# Side-chain substitutions in a minibinder against Filamin-A

Filamin-A is an actin-crosslinking protein. The target sequence came from Entomobryomorpha and may represent a single domain. Its binding site comprised exposed strands, their neighbouring loops and a short helical region bearing hydrophobic side chains.

Target sequence: MIFATGRALREGTARGQNNFKLFVENPADELDVCLHLDVGIEGPGKSQLTTQNFGNGTISVNYRVAKEGPYIINVTYQGKHVAGSPFHIKVR

Starting minibinder, 72 residues: MTITVPSDSGRTRLSPARYVDPYREAERNGQSREALVRVLRRELSERSARALVELLVMVFAKRRARAAAAAQ

This is the structural model for those sequences.
């Protein structure tokens, strides 16, 4: 089971650091989880995704976007949305 | 491990599983990790491509170890 949390799943800042976290229930399986974890962001501007820390059951996700506006973040595991996904965010 | 994926069209997706087939093909053909890194660099920075190749190597090494143990 994977849980997503953080203010960045609701609102973000254009050209700033926007970070949220994913928690993996069973850290021993983290490698297989990382293989089948899909993170996507879409919206009006160019975007960059960065993921980090696949070793302790916590995965940090950062996004940077160039334009203000509405964005959608999709987080799926083995093709199924985690709780709350798709996330609709407002970037200002 | 840090993987960064940019996009030009307002859509960015990080999906390590999409690289499983290219990895398996490269392994089957005896291709080096450097050759696979070069393929992934079309979409990723060198650092991110190397991190993803390392993930795939570790995942399949773990799977091979489990399969070998189950066969005994």

The binder's first strand paired with the target backbone at L49, T51 and N53, and its second at V39 and I41. Its first and third helices covered target L31, C34 and L35.

All structures and effects on binding were computational predictions, not measurements. Each design was made from, and compared with, the current lead, initially the starting sequence. Substitutions always refer to the binder.

## 1. V5F, G10H and V59F

Together, V5F, G10H and V59F were predicted to weaken binding greatly. Binder V5 and G10 had made backbone hydrogen bonds to target L49 and G43, respectively, while V59 rested against target L31 and L35. The design could not be placed reliably, leaving its contacts unknown. All three residues grew, so crowding was a plausible cause.

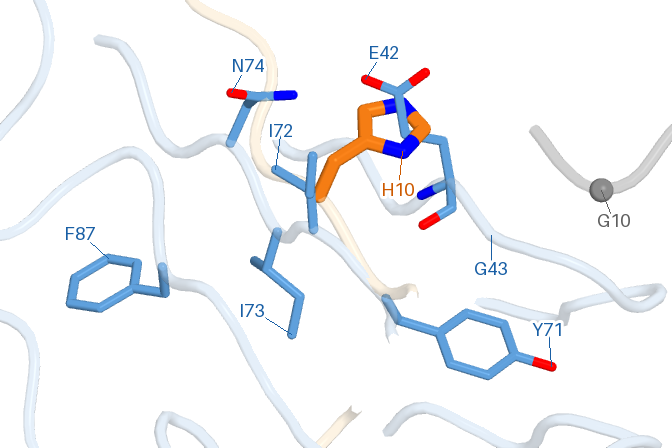
G10H overlaid on the earlier pose near target E42 and G43, with the old residue gray, the new orange and the target blue. Each close-up shows one of several predicted models, with close polar atoms joined by dashes; the text goes by what most predictions agree on, which may be fewer bonds.

## 2. I3V and F60M

I3V with F60M was predicted to impair binding. In the first strand, I3 had paired with target T51, whereas F60 in the third helix had no consistent partner. No dependable binding geometry emerged. Smaller side chains might have loosened the binder's own fold, but the contacts did not explain the result.

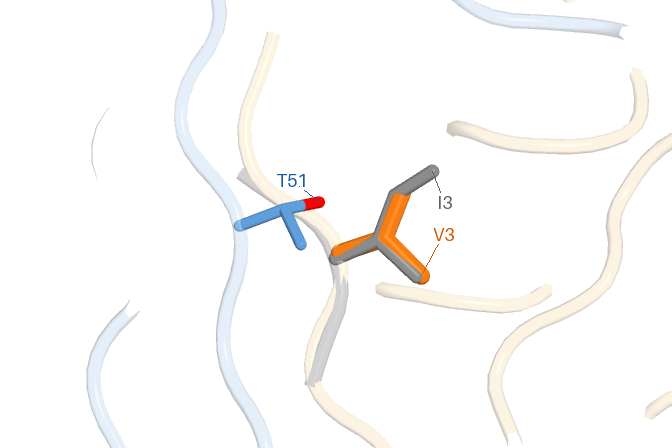
I3V beside target T51.

## 3. T12A and L55M

T12A and L55M left predicted binding essentially unchanged and were not retained. Alanine in the second strand lost threonine's hydrogen bonds to target S47, but kept the backbone bond to target I41 and lay against target S47 and L49. Binder residue 55 switched from target C34 to L35. The threonine hydroxyl thus appeared dispensable, unless methionine compensated for its loss.

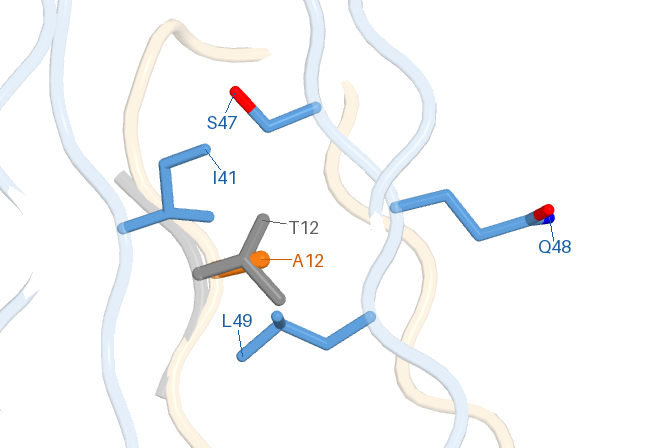
T12A among target I41, S47 and L49.

## 4. P6L, T12I and R13E

A severe weakening was predicted for P6L, T12I and R13E, and the complex became uncertain. Binder P6 had only grazed target S47, T12 had hydrogen-bonded to it, and R13 had formed a salt bridge with target D38. Glutamate could have repelled that aspartate, although the charge reversal was not tested alone.

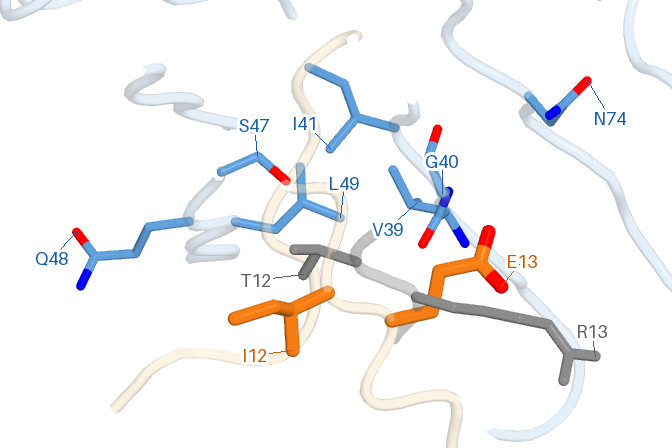
T12I and R13E overlaid on the earlier pose near target V39, I41 and S47.

## 5. T4F, S15Q and P16K

Combining T4F, S15Q and P16K was predicted to impair binding sharply. Binder T4 and S15 had hydrogen-bonded to target T50 and D38, respectively, and P16 had touched target L35. New contacts could not be assigned. Disturbing short polar contacts and bringing a charge beside leucine may both have been costly.

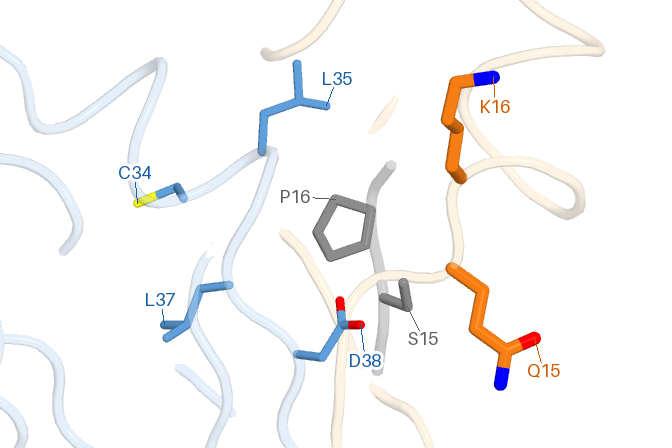
S15Q and P16K superimposed on the earlier pose near target L35 and D38.

## 6. T2I, I3L and S15N

The design carrying T2I, I3L and S15N was predicted to bind far more weakly, with no reliable placement. Binder T2 had brushed target T50 to Q52, beside the pairing of binder I3 with target T51. Leucine favors strands less than isoleucine does, and asparagine may have fitted poorly where serine had reached target D38.

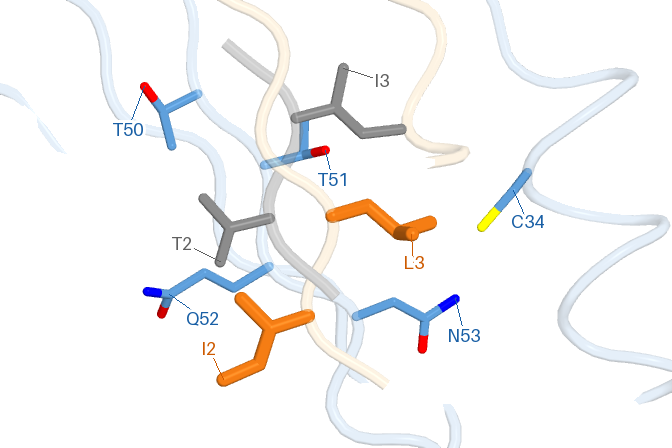
T2I and I3L alongside target T50, T51 and Q52.

## 7. V5I, P6A and L56R

V5I, P6A and L56R were predicted to weaken binding substantially. Binder V5 had paired with target L49, while P6 and L56 had made only glancing contact with target S47 and L35, respectively. The new arrangement was unresolved. Arginine might have disrupted hydrophobic packing around the third helix, but its effect was not isolated.

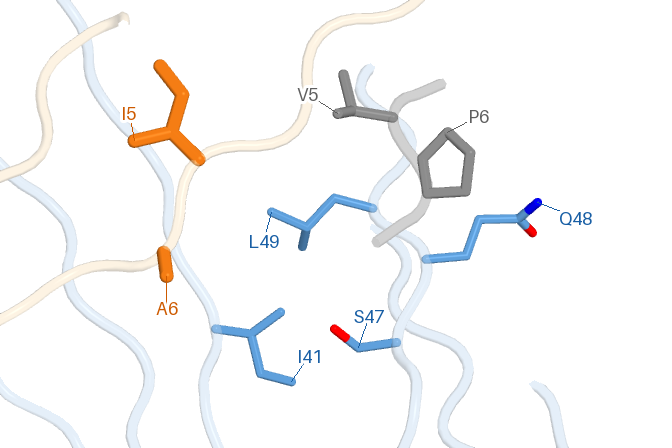
V5I and P6A overlaid on the earlier pose beside target S47, Q48 and L49.

## 8. L55A and V59D

Predicted binding was strongly impaired by L55A and V59D. These third-helix positions had covered target C34, L31 and L35. Although no trustworthy complex was obtained, the loss was consistent with shrinking one hydrophobic contact and placing a carboxylate against leucines, where shedding its water would be unfavorable.

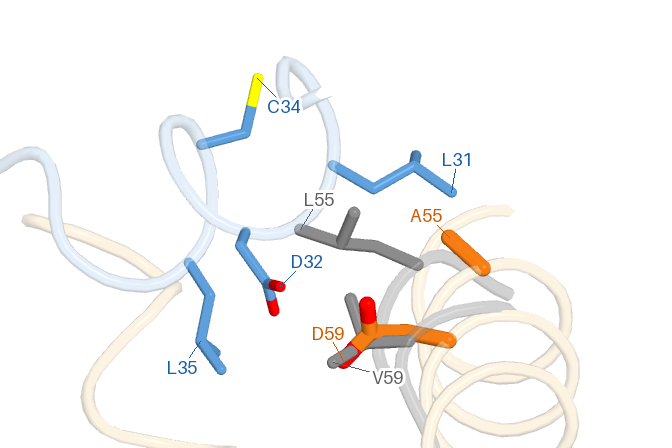
L55A and V59D on the earlier pose, facing target L31, C34 and L35.

## 9. A17V and L55I

Introducing A17V and L55I was predicted to weaken binding markedly and left the binder's position in doubt. Binder A17 had made a backbone hydrogen bond to target L35, and L55 had contacted target C34. Both substitutions put β-branched side chains into helices, which may have strained them despite preserving hydrophobicity.

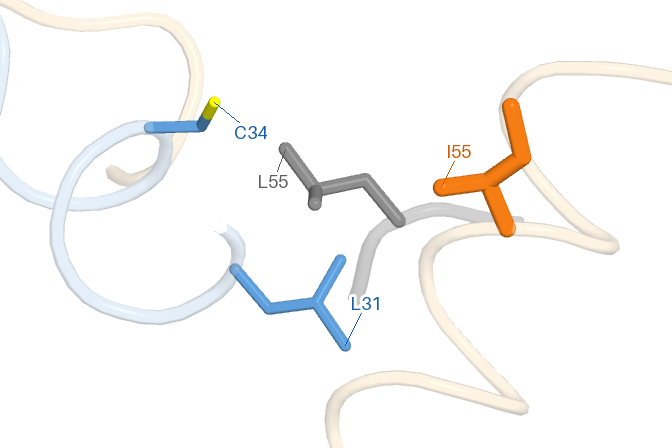
L55I overlaid on the earlier pose near target L31 and C34.

## 10. G10D, S15V and K62R

G10D, S15V and K62R were predicted to impair binding severely. The original residues had hydrogen-bonded to target G43, D38 and A28, respectively; their replacements could not be located with confidence. Valine lacked serine's hydroxyl, and aspartate may have restricted a loop that relied on glycine's flexibility.

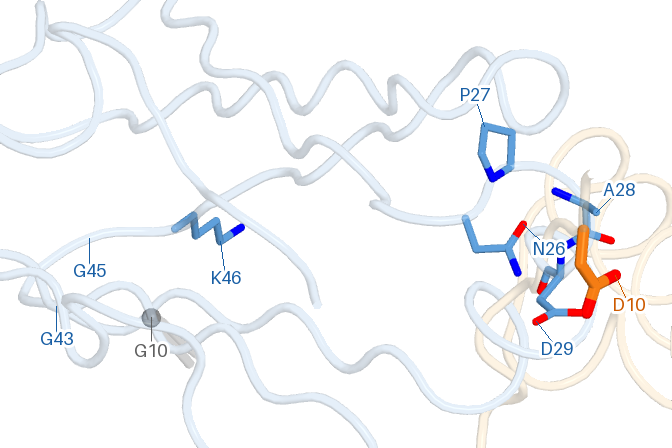
G10D superimposed on the earlier pose near target G43, G45 and K46.

## 11. M1L, R13Q and V59P

Much weaker binding was predicted with M1L, R13Q and V59P, and no credible docking resulted. Binder M1 had paired with target N53. Glutamine removed the charge that had faced target D38, while proline probably distorted the helix covering target L31 and L35.

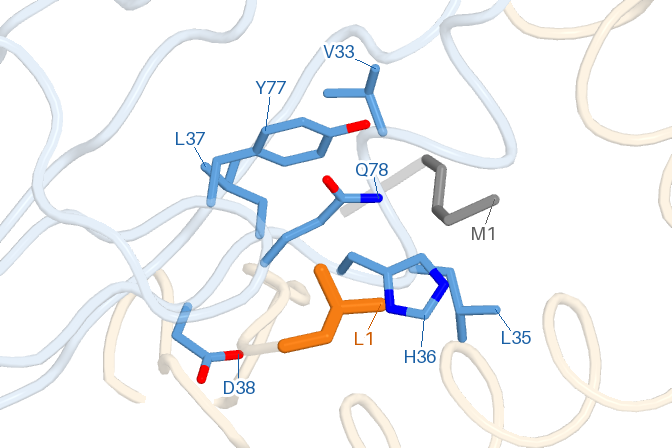
M1L overlaid on the earlier pose, with target L35, H36 and L37.

## 12. R11M and A17H

R11M together with A17H was predicted to weaken binding greatly. Binder R11 had lain along target E42 and formed a salt bridge that methionine could not reproduce. Histidine may also have crowded the backbone contact with target L35, though the model was too uncertain to show this.

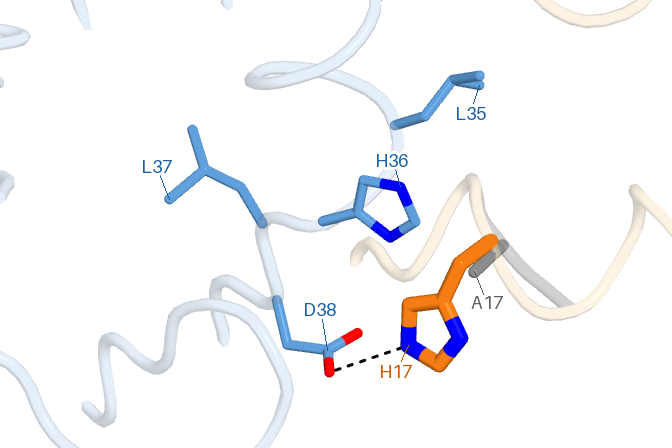
A17H near target L35, H36 and D38.

## 13. P6A and L14I

P6A and L14I were predicted to strengthen binding greatly, and this design became the current lead. Where proline had skimmed target S47, A6 settled against target Q48. Binder I14 kept the backbone bond to target V39 and extended its side-chain contact from target T51 to L49 and T50. Elsewhere, binder D8 and A17 gained packing against target K46 and L35, respectively.

Removing proline restored a backbone amide, and β-branched isoleucine suits strands, so either could have improved strand pairing. P6A had also appeared in design 7, where its companions may have masked any benefit.

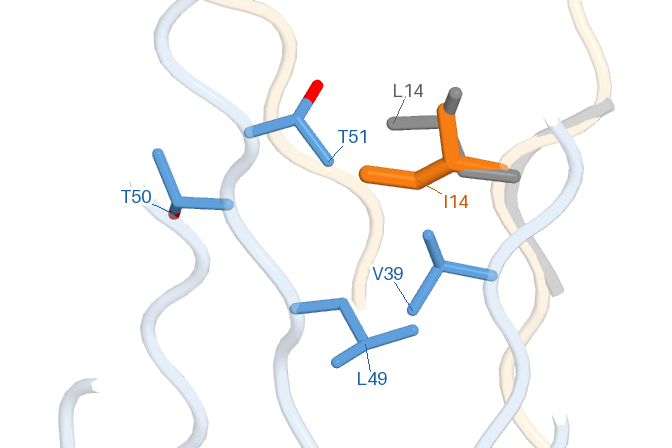
L14I beside target V39, L49, T50 and T51.

## 14. I14V, M58K and K62R

I14V, M58K and K62R were predicted to improve binding, and all were carried into the current lead. Binder V14 retained its contacts with target V39, L49 and T51 but lost T50. K58 lay against target L31, as methionine had. R62 preserved the salt bridge to target D29 that lysine had by then formed, and also reached target L31.

Meanwhile, binder V59 lost contact with target L31, and binder R66 lost a salt bridge to target D29. Long basic side chains plausibly suited this boundary between hydrophobic and acidic surface, although no substitution could be credited alone.

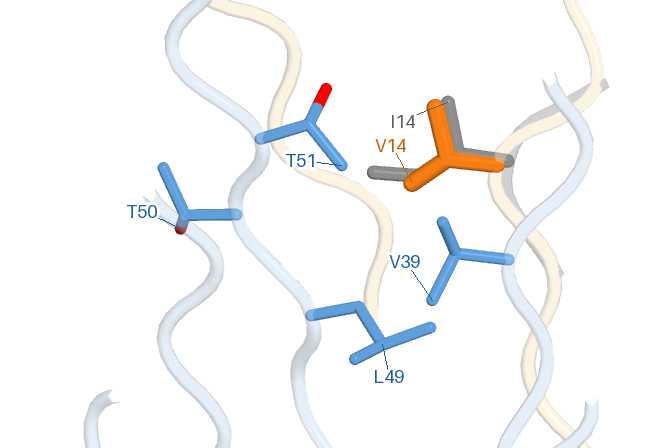
I14V with target V39, L49, T50 and T51.

## 15. V14I and F60M

No appreciable change in binding was predicted for V14I with F60M, so the current lead stood. Binder I14 regained target T50, M60 remained without a stable partner, and R62 added a salt bridge to target D32. Extra contacts therefore did not guarantee a predicted gain.

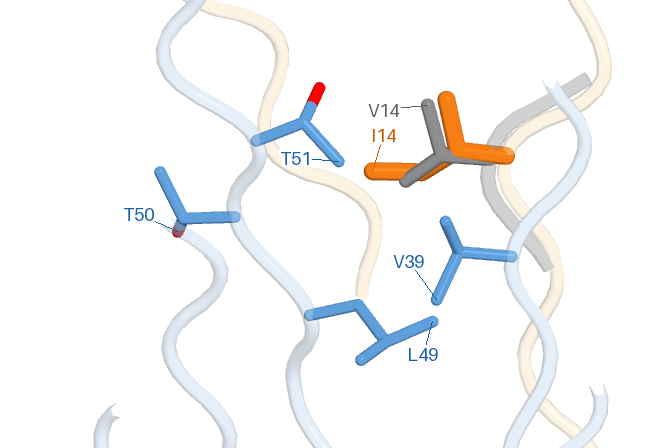
V14I near target V39, L49, T50 and T51.

## 16. V14I and R63L

Pairing V14I with R63L was predicted to impair binding. Isoleucine again reached target T50, while leucine lost arginine's marginal contact with target L35. Because V14I had been tolerated in design 15, R63L was the likelier cause, perhaps through removal of positive charge near an acidic surface.

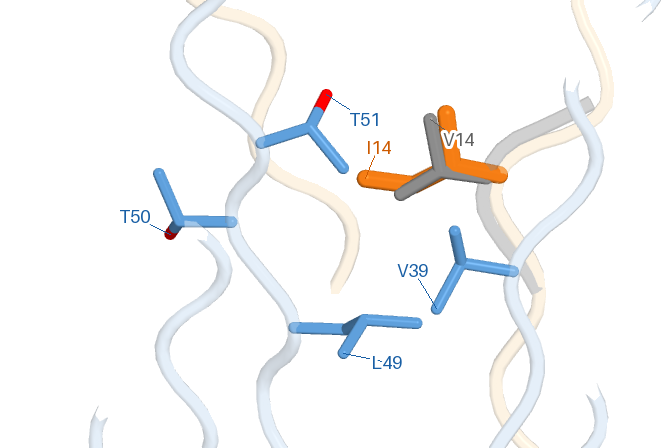
V14I alongside target V39, L49, T50 and T51.

## The final design and the target's preferences

Design 14 was the best overall. It carried P6A, L14V, M58K and K62R, had a confidently modelled interface, and was predicted to bind far more strongly than the starting design.

Final sequence: MTITVASDSGRTRVSPARYVDPYREAERNGQSREALVRVLRRELSERSARALVELLVKVFARRRARAAAAAQ

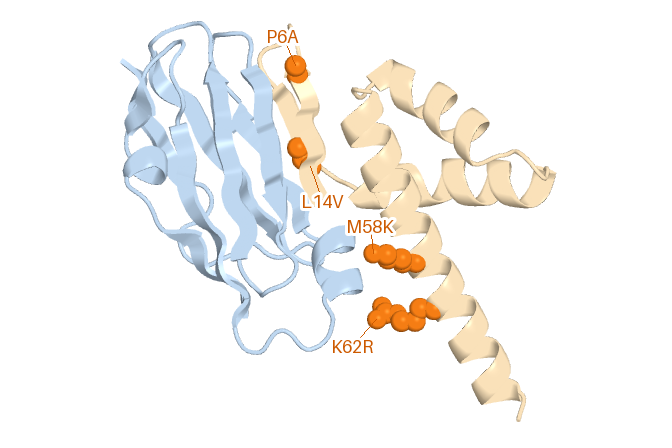
The final complex, with the target pale blue, the binder pale orange and side chains differing from the start as orange spheres.

The predictions favored backbone pairing along both binder strands, with alanine at position 6 and valine or isoleucine at 14, facing target L49 and T51. The preferred designs kept G10 in the loop, R11 and R13 opposite target E42 and D38, and small hydroxyl side chains at 4 and 15. Binder P16, A17, V20, L55 and V59 provided hydrophobic cover for target C34 and L35, while long basic residues at 58 and 62 suited the surface around target L31 and D29.

Because substitutions were always combined, the liabilities remained inferences. The predictions disfavored designs that enlarged G10 or A17, replaced S15, removed positive charge at 11, 13 or 63, or put charge or proline at the hydrophobic helix positions 56 and 59.